# Mutations at the interface of an antibody Fv and a Caudoviricetes membrane-bound protein

## The starting interface

The starting design was an antibody Fv modelled against a membrane-bound protein from Caudoviricetes, of which the sequence below may be a single domain.

Target: MRITVEVRNGGVTESGLSLVDRDGNRYHWITRRYSSPLFYLLDNEWLKVRLTVLEDGWGIKFARNVRVVK

Starting design: VH: EVQLLESGGGLVQPGGSLRLSCAASGFTFEDHFMSWVRQAPGKGLEWVSTIVAGIDRSYDAESVKGRFTISRDNSKNTLYLQMNSLRAEDTAVYYCAKQSNDDDDDDDDDYDEPWGQGTLVTVSS VL: QSALTQPRSVSGSPGQSVTISCTGTRSDVVRNSPFSWYQQHPGKAPKVIIYDVSKRPSGVPDRFSGSKSGNTASLTISGLQAEDEADYYCSAEPPRALLFGGGTKVTVL

Folding the sequences together gives this model.
């Protein structure tokens, strides 16, 4: 499911970056590319993104095709 | 097609200043990280500085931190490098480079990250 | 000095294969980083020949291949040709940095 949401940096993970929306939903973005501004957000900085949500059998949300939108 | 053109190189005395420019075309400039990489005569490639897309952030190599400032003007599709307190060891060809903003899952058969031809900076008395 | 270590030079005869290694001096350098190889002929700008460890940009011959094992990336040039004589640099993009190896001169005998 493709959504548009504001996110903050939720912390670097072993496989990429955790993204947190304003409702506290956490999305695990698996990525090897550090050329995204989302890695460099300071505390309390937010960016609007469009992303594809995937959910595993345990209810863990993952992000794919993450795009910063204006 | 992506094109990058560096300019502003020249001869300058130690302690002097110089500003480099890189004119960009063929891609959405404001969406991409941009970098400066230099090569001293007969030496290898050395990263200088990178500017982030979408937020006001940049990162410098330790050898230039505090002396060089990377910046961009997205309305002019132009990357800049302000070089202050120049030293002989800053003598090099300076290249402008675009970084990809593709996601892991994107089809990337059209990978296109050329470098410019470079501009020579010579720091000498 | 460089966080990525390459041999200074390698050589081969036409038609043979050569392999250039690129080893991170810290275990985290190449673990999850994008990895690239650049070819540079004298007087020319560097040209990317391998990105994302093993992918070739359009127009790069398939005799250039890349791989990674552990903390070491490798570039292999099979079917070596005279025009392959150049300097080759590995590169990695860890957070907040762009790293280059010291370069490897490939000589065609």
């Amino acid at each position: 499911m493709r959504i548009t949401v504001e996110v903050r940096n939720g912390g670097v993970t072993e496989s990429g970056l955790s993204l947190v929306d304003r409702d506290g939903n956490r999305y695990h973005w698996i990525t090897r590319r550090y050329s995204s501004p989302l890695f460099y957000l300071l505390d309390n900085e937010w960016l609007k993104v469009r992303l594809t949500v995937l959910e595993d059998g345990w209810g863990i949300k993952f992000a794919r095709n993450v795009r910063v939108v204006k | 097609e992506v094109q990058l053109l560096e300019s502003g190189g020249g001869l300058v005395q130690p302690g002097g200043s110089l500003r480099l420019s890189c004119a960009a075309s063929g891609f959405t400039f404001e969406d991409h990280f941009m970098s400066w990489v230099r090569q001293a005569p007969g030496k290898g490639l050395e990263w200088v500085s990178t500017i982030v897309a979408g937020i006001d952030r940049s990162y410098d190599a330790e050898s230039v931190k505090g002396r060089f400032t990377i910046s961009r003007d997205n309305s002019k599709n132009t990357l800049y490098l302000q070089m202050n307190s120049l030293r002989a060891e800053d003598t090099a060809v300076y290249y402008c480079a675009k970084q990809s903003n593709d996601d892991d899952d994107d089809d990337d058969d059209d990978y296109d990250e050329p470098w410019g031809q470079g501009t020579l900076v010579t720091v000498s008395s | 000095q460089s966080a990525l270590t390459q041999p200074r030079s390698v050589s081969g005869s036409p038609g043979q294969s050569v392999t250039i290694s690129c080893t991170g001096t810290r275990s985290d350098v190449v673990r999850n980083s994008p990895f690239s190889w650049y070819q540079q002929h004298p007087g020319k700008a560097p040209k990317v020949i391998i990105y994302d460890v093993s992918k070739r940009p359009s127009g790069v011959p398939d005799r250039f291949s890349g791989s990674k094992s552990g903390n070491t990336a490798s570039l292999t040039i099979s079917g070596l040709q005279a025009e392959d004589e150049a300097d080759y640099y590995c590169s990695a993009e860890p957070p907040r940095a762009l790293l280059f190896g010291g370069g490897t001169k490939v000589t065609v005998l």

All structures and changes in binding were predicted by computation, and none was measured in the laboratory. Numbering is sequential along each chain. Binder residues are marked heavy or light, and unmarked residues belong to the target.

Heavy F33, V52, I55 and Y59 and light R96 gathered around the target's helical residues P37 and Y40, while light P95 lay against Y34 in the adjoining loop. Acidic residues in CDR-H1, CDR-H3 and CDR-L2 formed salt bridges with K70, R64, R67 and R33, and heavy R57 paired with E45. Each variant was made from the best design at that point, called the parent sequence.

## The target helix and its adjoining loop

Heavy G54->Y appeared to improve predicted binding greatly. The glycine in CDR-H2 had made no lasting contact, whereas the tyrosine lay against P37 and V68, probably covering nonpolar surface that glycine could not reach. Elsewhere, heavy D103 gained packing and a hydrogen bond with W29. This variant became the parent sequence.

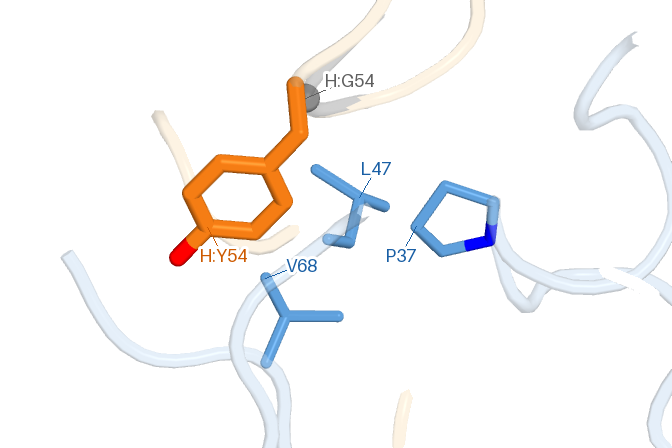
Heavy G54->Y beside P37, L47 and V68, with the old residue in gray, the new side chain in orange and target residues in blue. Each close-up shows one of several predicted models, with close polar atoms joined by dashes; the discussion ignores those that don't recur across predictions.

Judged against the parent sequence, light P95->R/R96->L conferred diminished predicted binding. In CDR-L3, the proline's packing against Y34 gave way to a backbone hydrogen bond from the new arginine to Y40, while the leucine kept its predecessor's contact with Y40. The heavy chain also lost contacts with Y40, R33 and W29. Neither mutation could be blamed alone, and both were discarded.

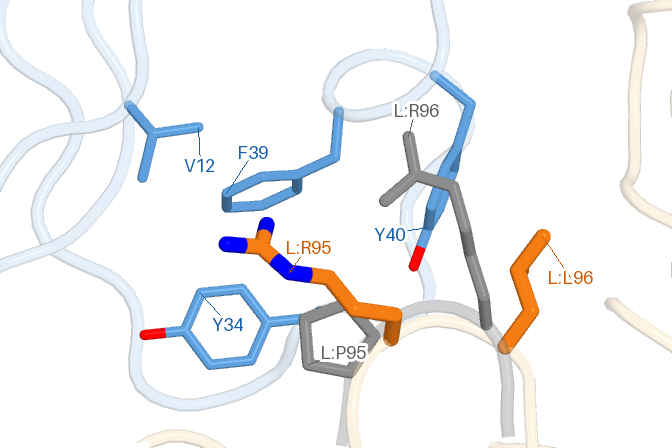
Light P95->R/R96->L with V12, Y34, F39 and Y40.

Once heavy F33->A/light P94->L was introduced, the Fv became a tighter binder in the model. The phenylalanine in CDR-H1 had covered S35, S36, P37 and Y40, but the alanine only grazed S35. Light position 94 hardly reached Y34 with either side chain. Heavy V52 and R57 now met Y40 and light E93 rested against Y34, although CDR-H3 lost hydrogen bonds to S35, R33 and W29. Removing the ring may have let neighbouring loops settle closer, but the mutations were not tested separately. Both were carried forward.

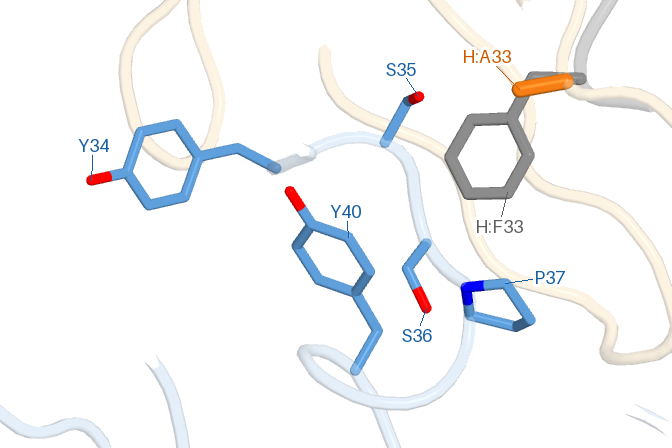
Heavy F33->A next to Y34, S35, S36, P37 and Y40.

Heavy Y59->A appeared to have essentially no effect on predicted binding. Alanine still reached Y40, which suggested that the ring was dispensable. Heavy Y54 lost P37 and light R96 lost its hydrogen bond to Y40, perhaps offset by new light-chain contacts with E14, R32 and F39. The parent sequence was retained.

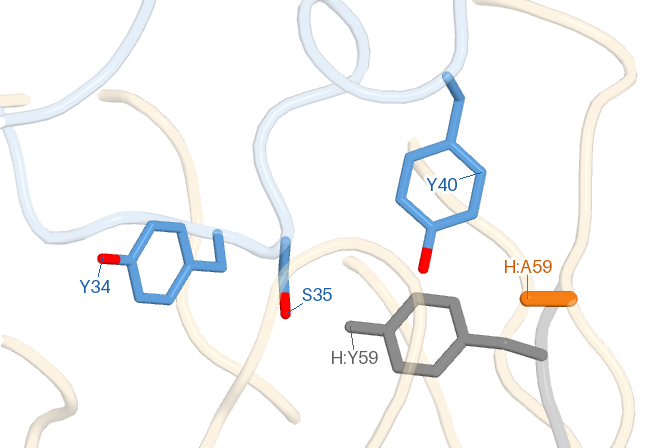
Heavy Y59->A with Y34, S35 and Y40.

Relative to the parent sequence, heavy Y54->G/light R96->K conferred greatly diminished binding in the model. Glycine gave up P37 and V68 and merely brushed L47. Lysine stayed against Y40 but lacked the arginine's backbone hydrogen bond. New contacts elsewhere with S36, R67 and R32 did not compensate. The loss agreed with the earlier benefit of the tyrosine, although the lysine may have contributed, and the variant was dropped.

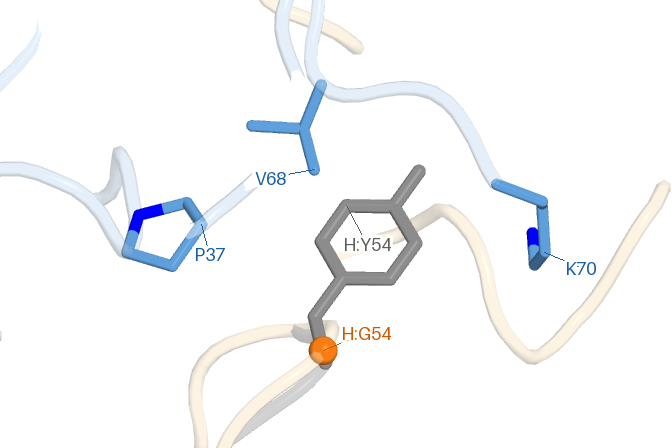
Heavy Y54->G with P37, V68 and K70.

With light E93->L, the Fv became a weaker predicted binder. Both side chains lay against Y34, but only glutamate hydrogen-bonded to the backbone of Y34 and S35. A leucine side chain cannot accept hydrogen bonds, so this stretch of target backbone probably lost a useful polar partner. Glutamate was kept.

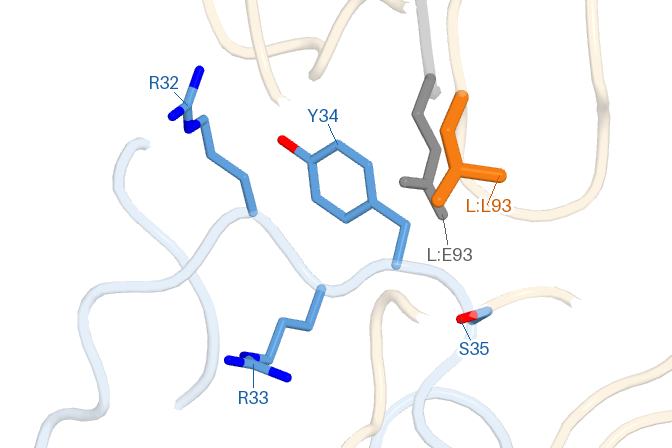
Light E93->L alongside R32, R33, Y34 and S35.

Heavy I55->R appeared to impair modelled binding. Isoleucine had fitted a hydrophobic patch formed by P37, Y40, L41 and L47. Arginine kept the leucine contacts and added a salt bridge to E45 and a hydrogen bond to the W46 backbone, while heavy D31 paired with K70. However, it no longer touched P37 or Y40. Polar bonds carry a cost in displaced water, and here they apparently did not repay the lost packing on the helix. Isoleucine remained.

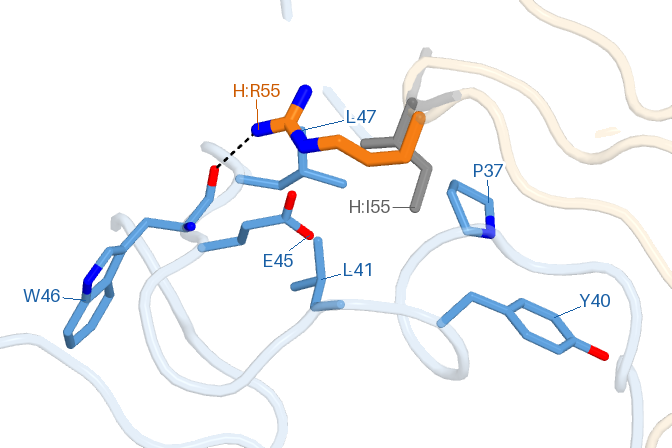
Heavy I55->R among P37, Y40, L41, E45, W46 and L47.

## CDR-H3 and CDR-H1

Compared with the parent sequence, heavy D104->Y conferred no appreciable change in predicted binding. Neither side chain engaged the target consistently from this position in the acidic CDR-H3 loop. Heavy D103 gained contacts with W29 and light D52 formed a salt bridge with R32, without evident net benefit. The mutation was not adopted.

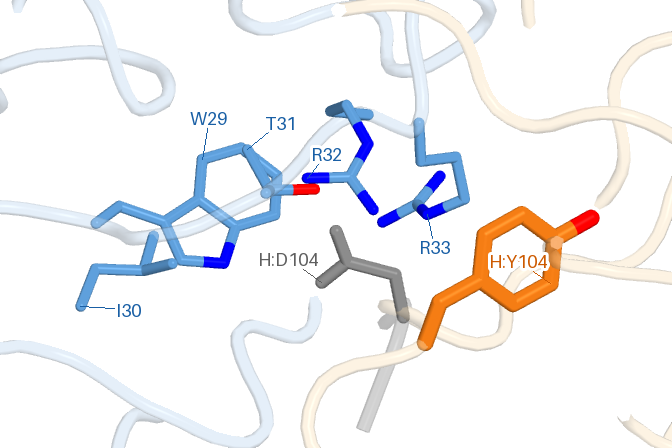
Heavy D104->Y with the target segment from W29 to R33.

Once heavy A33->Y was introduced, the Fv became a far weaker binder in the prediction. Alanine had only just reached S35, and with tyrosine the complex could not be modelled reliably, so there were no new contacts to interpret. Crowding by the large ring was a plausible but unconfirmed cause. Alanine was retained.

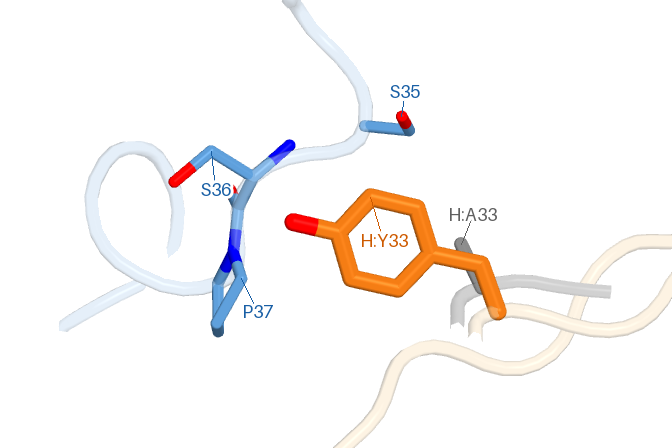
Heavy A33->Y with S35, S36 and P37.

Heavy A33->L appeared to impair predicted binding severely. Leucine made contact with S35 and Y40, and CDR-H3 gained polar interactions with S35, N65 and R67. In exchange, packing was lost between heavy I55 and P37, heavy R57 and Y40, and light E93 and Y34. Taken with the phenylalanine and tyrosine results, this suggested that bulk at heavy position 33 hindered the fit of surrounding residues. Alanine again stayed.

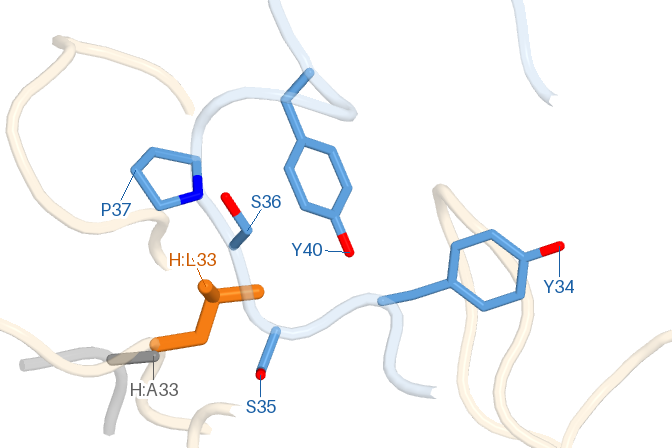
Heavy A33->L beside Y34, S35, S36, P37 and Y40.

## The light-chain loops and the flanking heavy-chain contacts

Judged against the parent sequence, light N32->F/P95->I conferred improved predicted binding. In CDR-L1, phenylalanine preserved the backbone hydrogen bond to R32 and added packing against E14. In CDR-L3, where proline had met only Y34, isoleucine also reached V12, F39 and Y40. Heavy Y54 gained contact with K70 as well. A branched hydrophobic side chain plausibly suited the largely aromatic patch around Y34, but the share of each mutation was unresolved. Both entered the parent sequence.

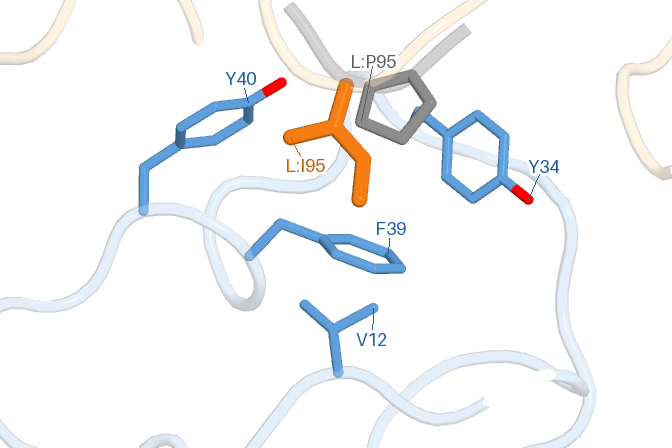
Light P95->I with V12, Y34, F39 and Y40.

With heavy A53->M/D103->T in place, the Fv became a weaker binder in the model. Methionine rested on P37, which alanine had scarcely reached. The aspartate had hydrogen-bonded to W29 and the backbone of N65 and V66, whereas threonine made only glancing contact with R33, N65 and R67. Losing these bonds probably outweighed the added packing, though a penalty from methionine could not be excluded. Neither mutation was kept.

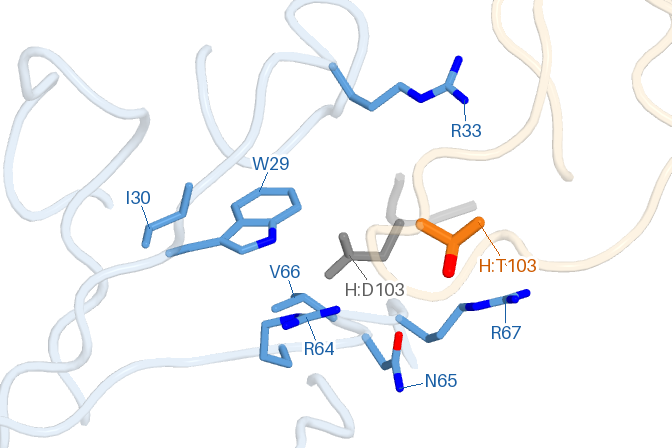
Heavy D103->T with W29, R33, N65, V66 and R67.

Heavy Y54->G, made alone, appeared to impair predicted binding. The tyrosine had by now spanned P37, V68 and K70, and glycine left only a marginal contact with L47. The reversion indicated that the ring still contributed after the changes elsewhere in the interface, and tyrosine was retained.

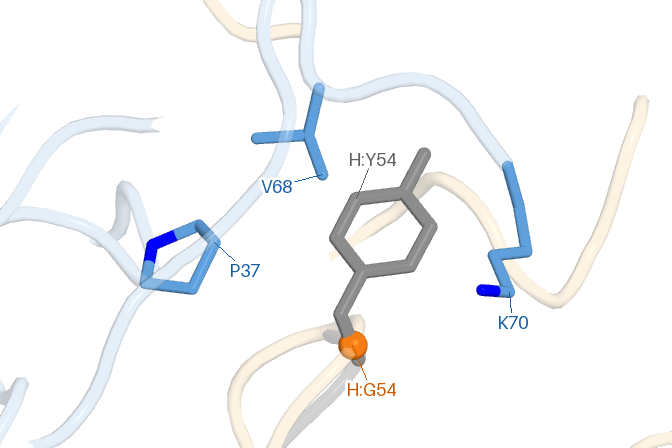
Heavy Y54->G beside P37, V68 and K70.

Against the parent sequence, heavy D102->E/light F32->W conferred no clear change in computed binding. The aspartate's packing and salt bridge with R67 were replaced by a backbone hydrogen bond from glutamate to R33. Tryptophan preserved the phenylalanine's contacts and added backbone-mediated hydrogen bonds with E14 and Y34. Gains and losses may have cancelled, or both mutations may have been neutral. The parent sequence stood.

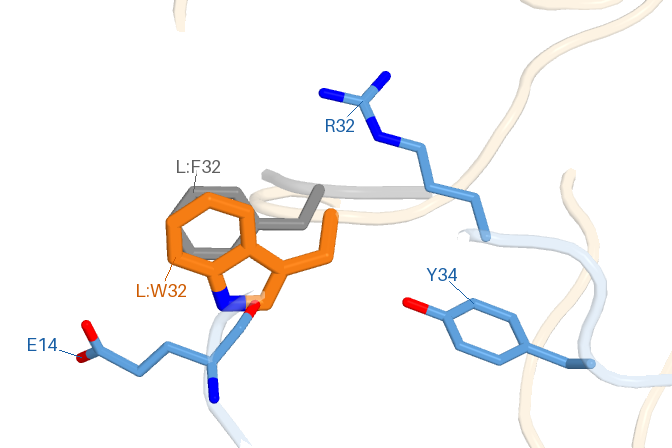
Light F32->W with E14, R32 and Y34.

Once heavy I55->L/light E93->L was introduced, the Fv became a weaker predicted binder. Heavy L55 touched the same residues as isoleucine had: P37, Y40, L41 and L47. Light L93 stayed against Y34 but lost the hydrogen bond to the S35 backbone, and light I95 lost Y40. Because light E93->L had been unfavorable alone, it was the likelier cause, and the effect of heavy I55->L remained uncertain. The variant was discarded.

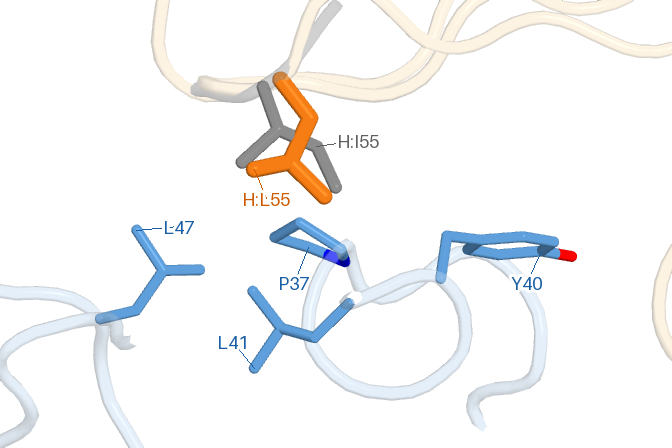
Heavy I55->L among P37, Y40, L41 and L47.

## The whole interface

The best design carried heavy F33->A/G54->Y and light N32->F/P94->L/P95->I. It was predicted to bind far better than the starting design, and its interface was modelled with confidence.

Final design: VH: EVQLLESGGGLVQPGGSLRLSCAASGFTFEDHAMSWVRQAPGKGLEWVSTIVAYIDRSYDAESVKGRFTISRDNSKNTLYLQMNSLRAEDTAVYYCAKQSNDDDDDDDDDYDEPWGQGTLVTVSS VL: QSALTQPRSVSGSPGQSVTISCTGTRSDVVRFSPFSWYQQHPGKAPKVIIYDVSKRPSGVPDRFSGSKSGNTASLTISGLQAEDEADYYCSAELIRALLFGGGTKVTVL

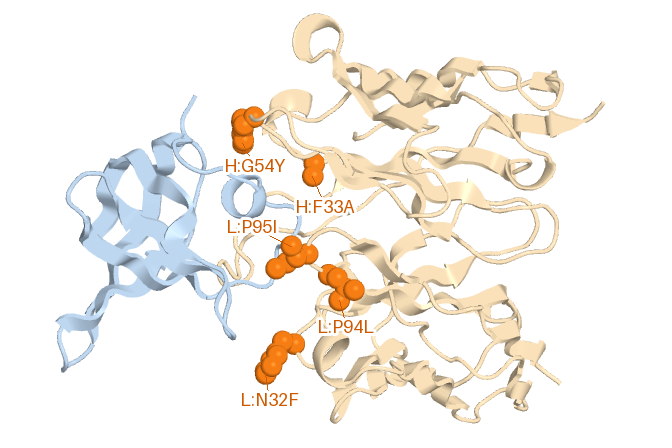
The final complex, with the target in pale blue, the binder in pale orange and side chains that differ from the start as orange spheres.

The predictions favored hydrophobic coverage of the target helix and its surroundings: tyrosine at heavy 54 across P37 and V68, an aliphatic residue at heavy 55 against P37, Y40, L41 and L47, and isoleucine at light 95 against V12, Y34, F39 and Y40. The last was tested only together with an aromatic residue at light 32. Heavy 33 fared best as a small alanine, even though larger residues could touch more of the target.

Around this core, the predictions favored glutamate at light 93 as a partner for the target backbone at S35. Evidence from paired mutations also supported, less firmly, aspartate at heavy 103 and arginine at light 96. Heavy 59 and 104 each tolerated the substitution tried. The changes to avoid were bulk at heavy 33, loss of the ring at heavy 54, arginine in the hydrophobic site at heavy 55, and removal of carboxylates that hydrogen-bonded to the target backbone.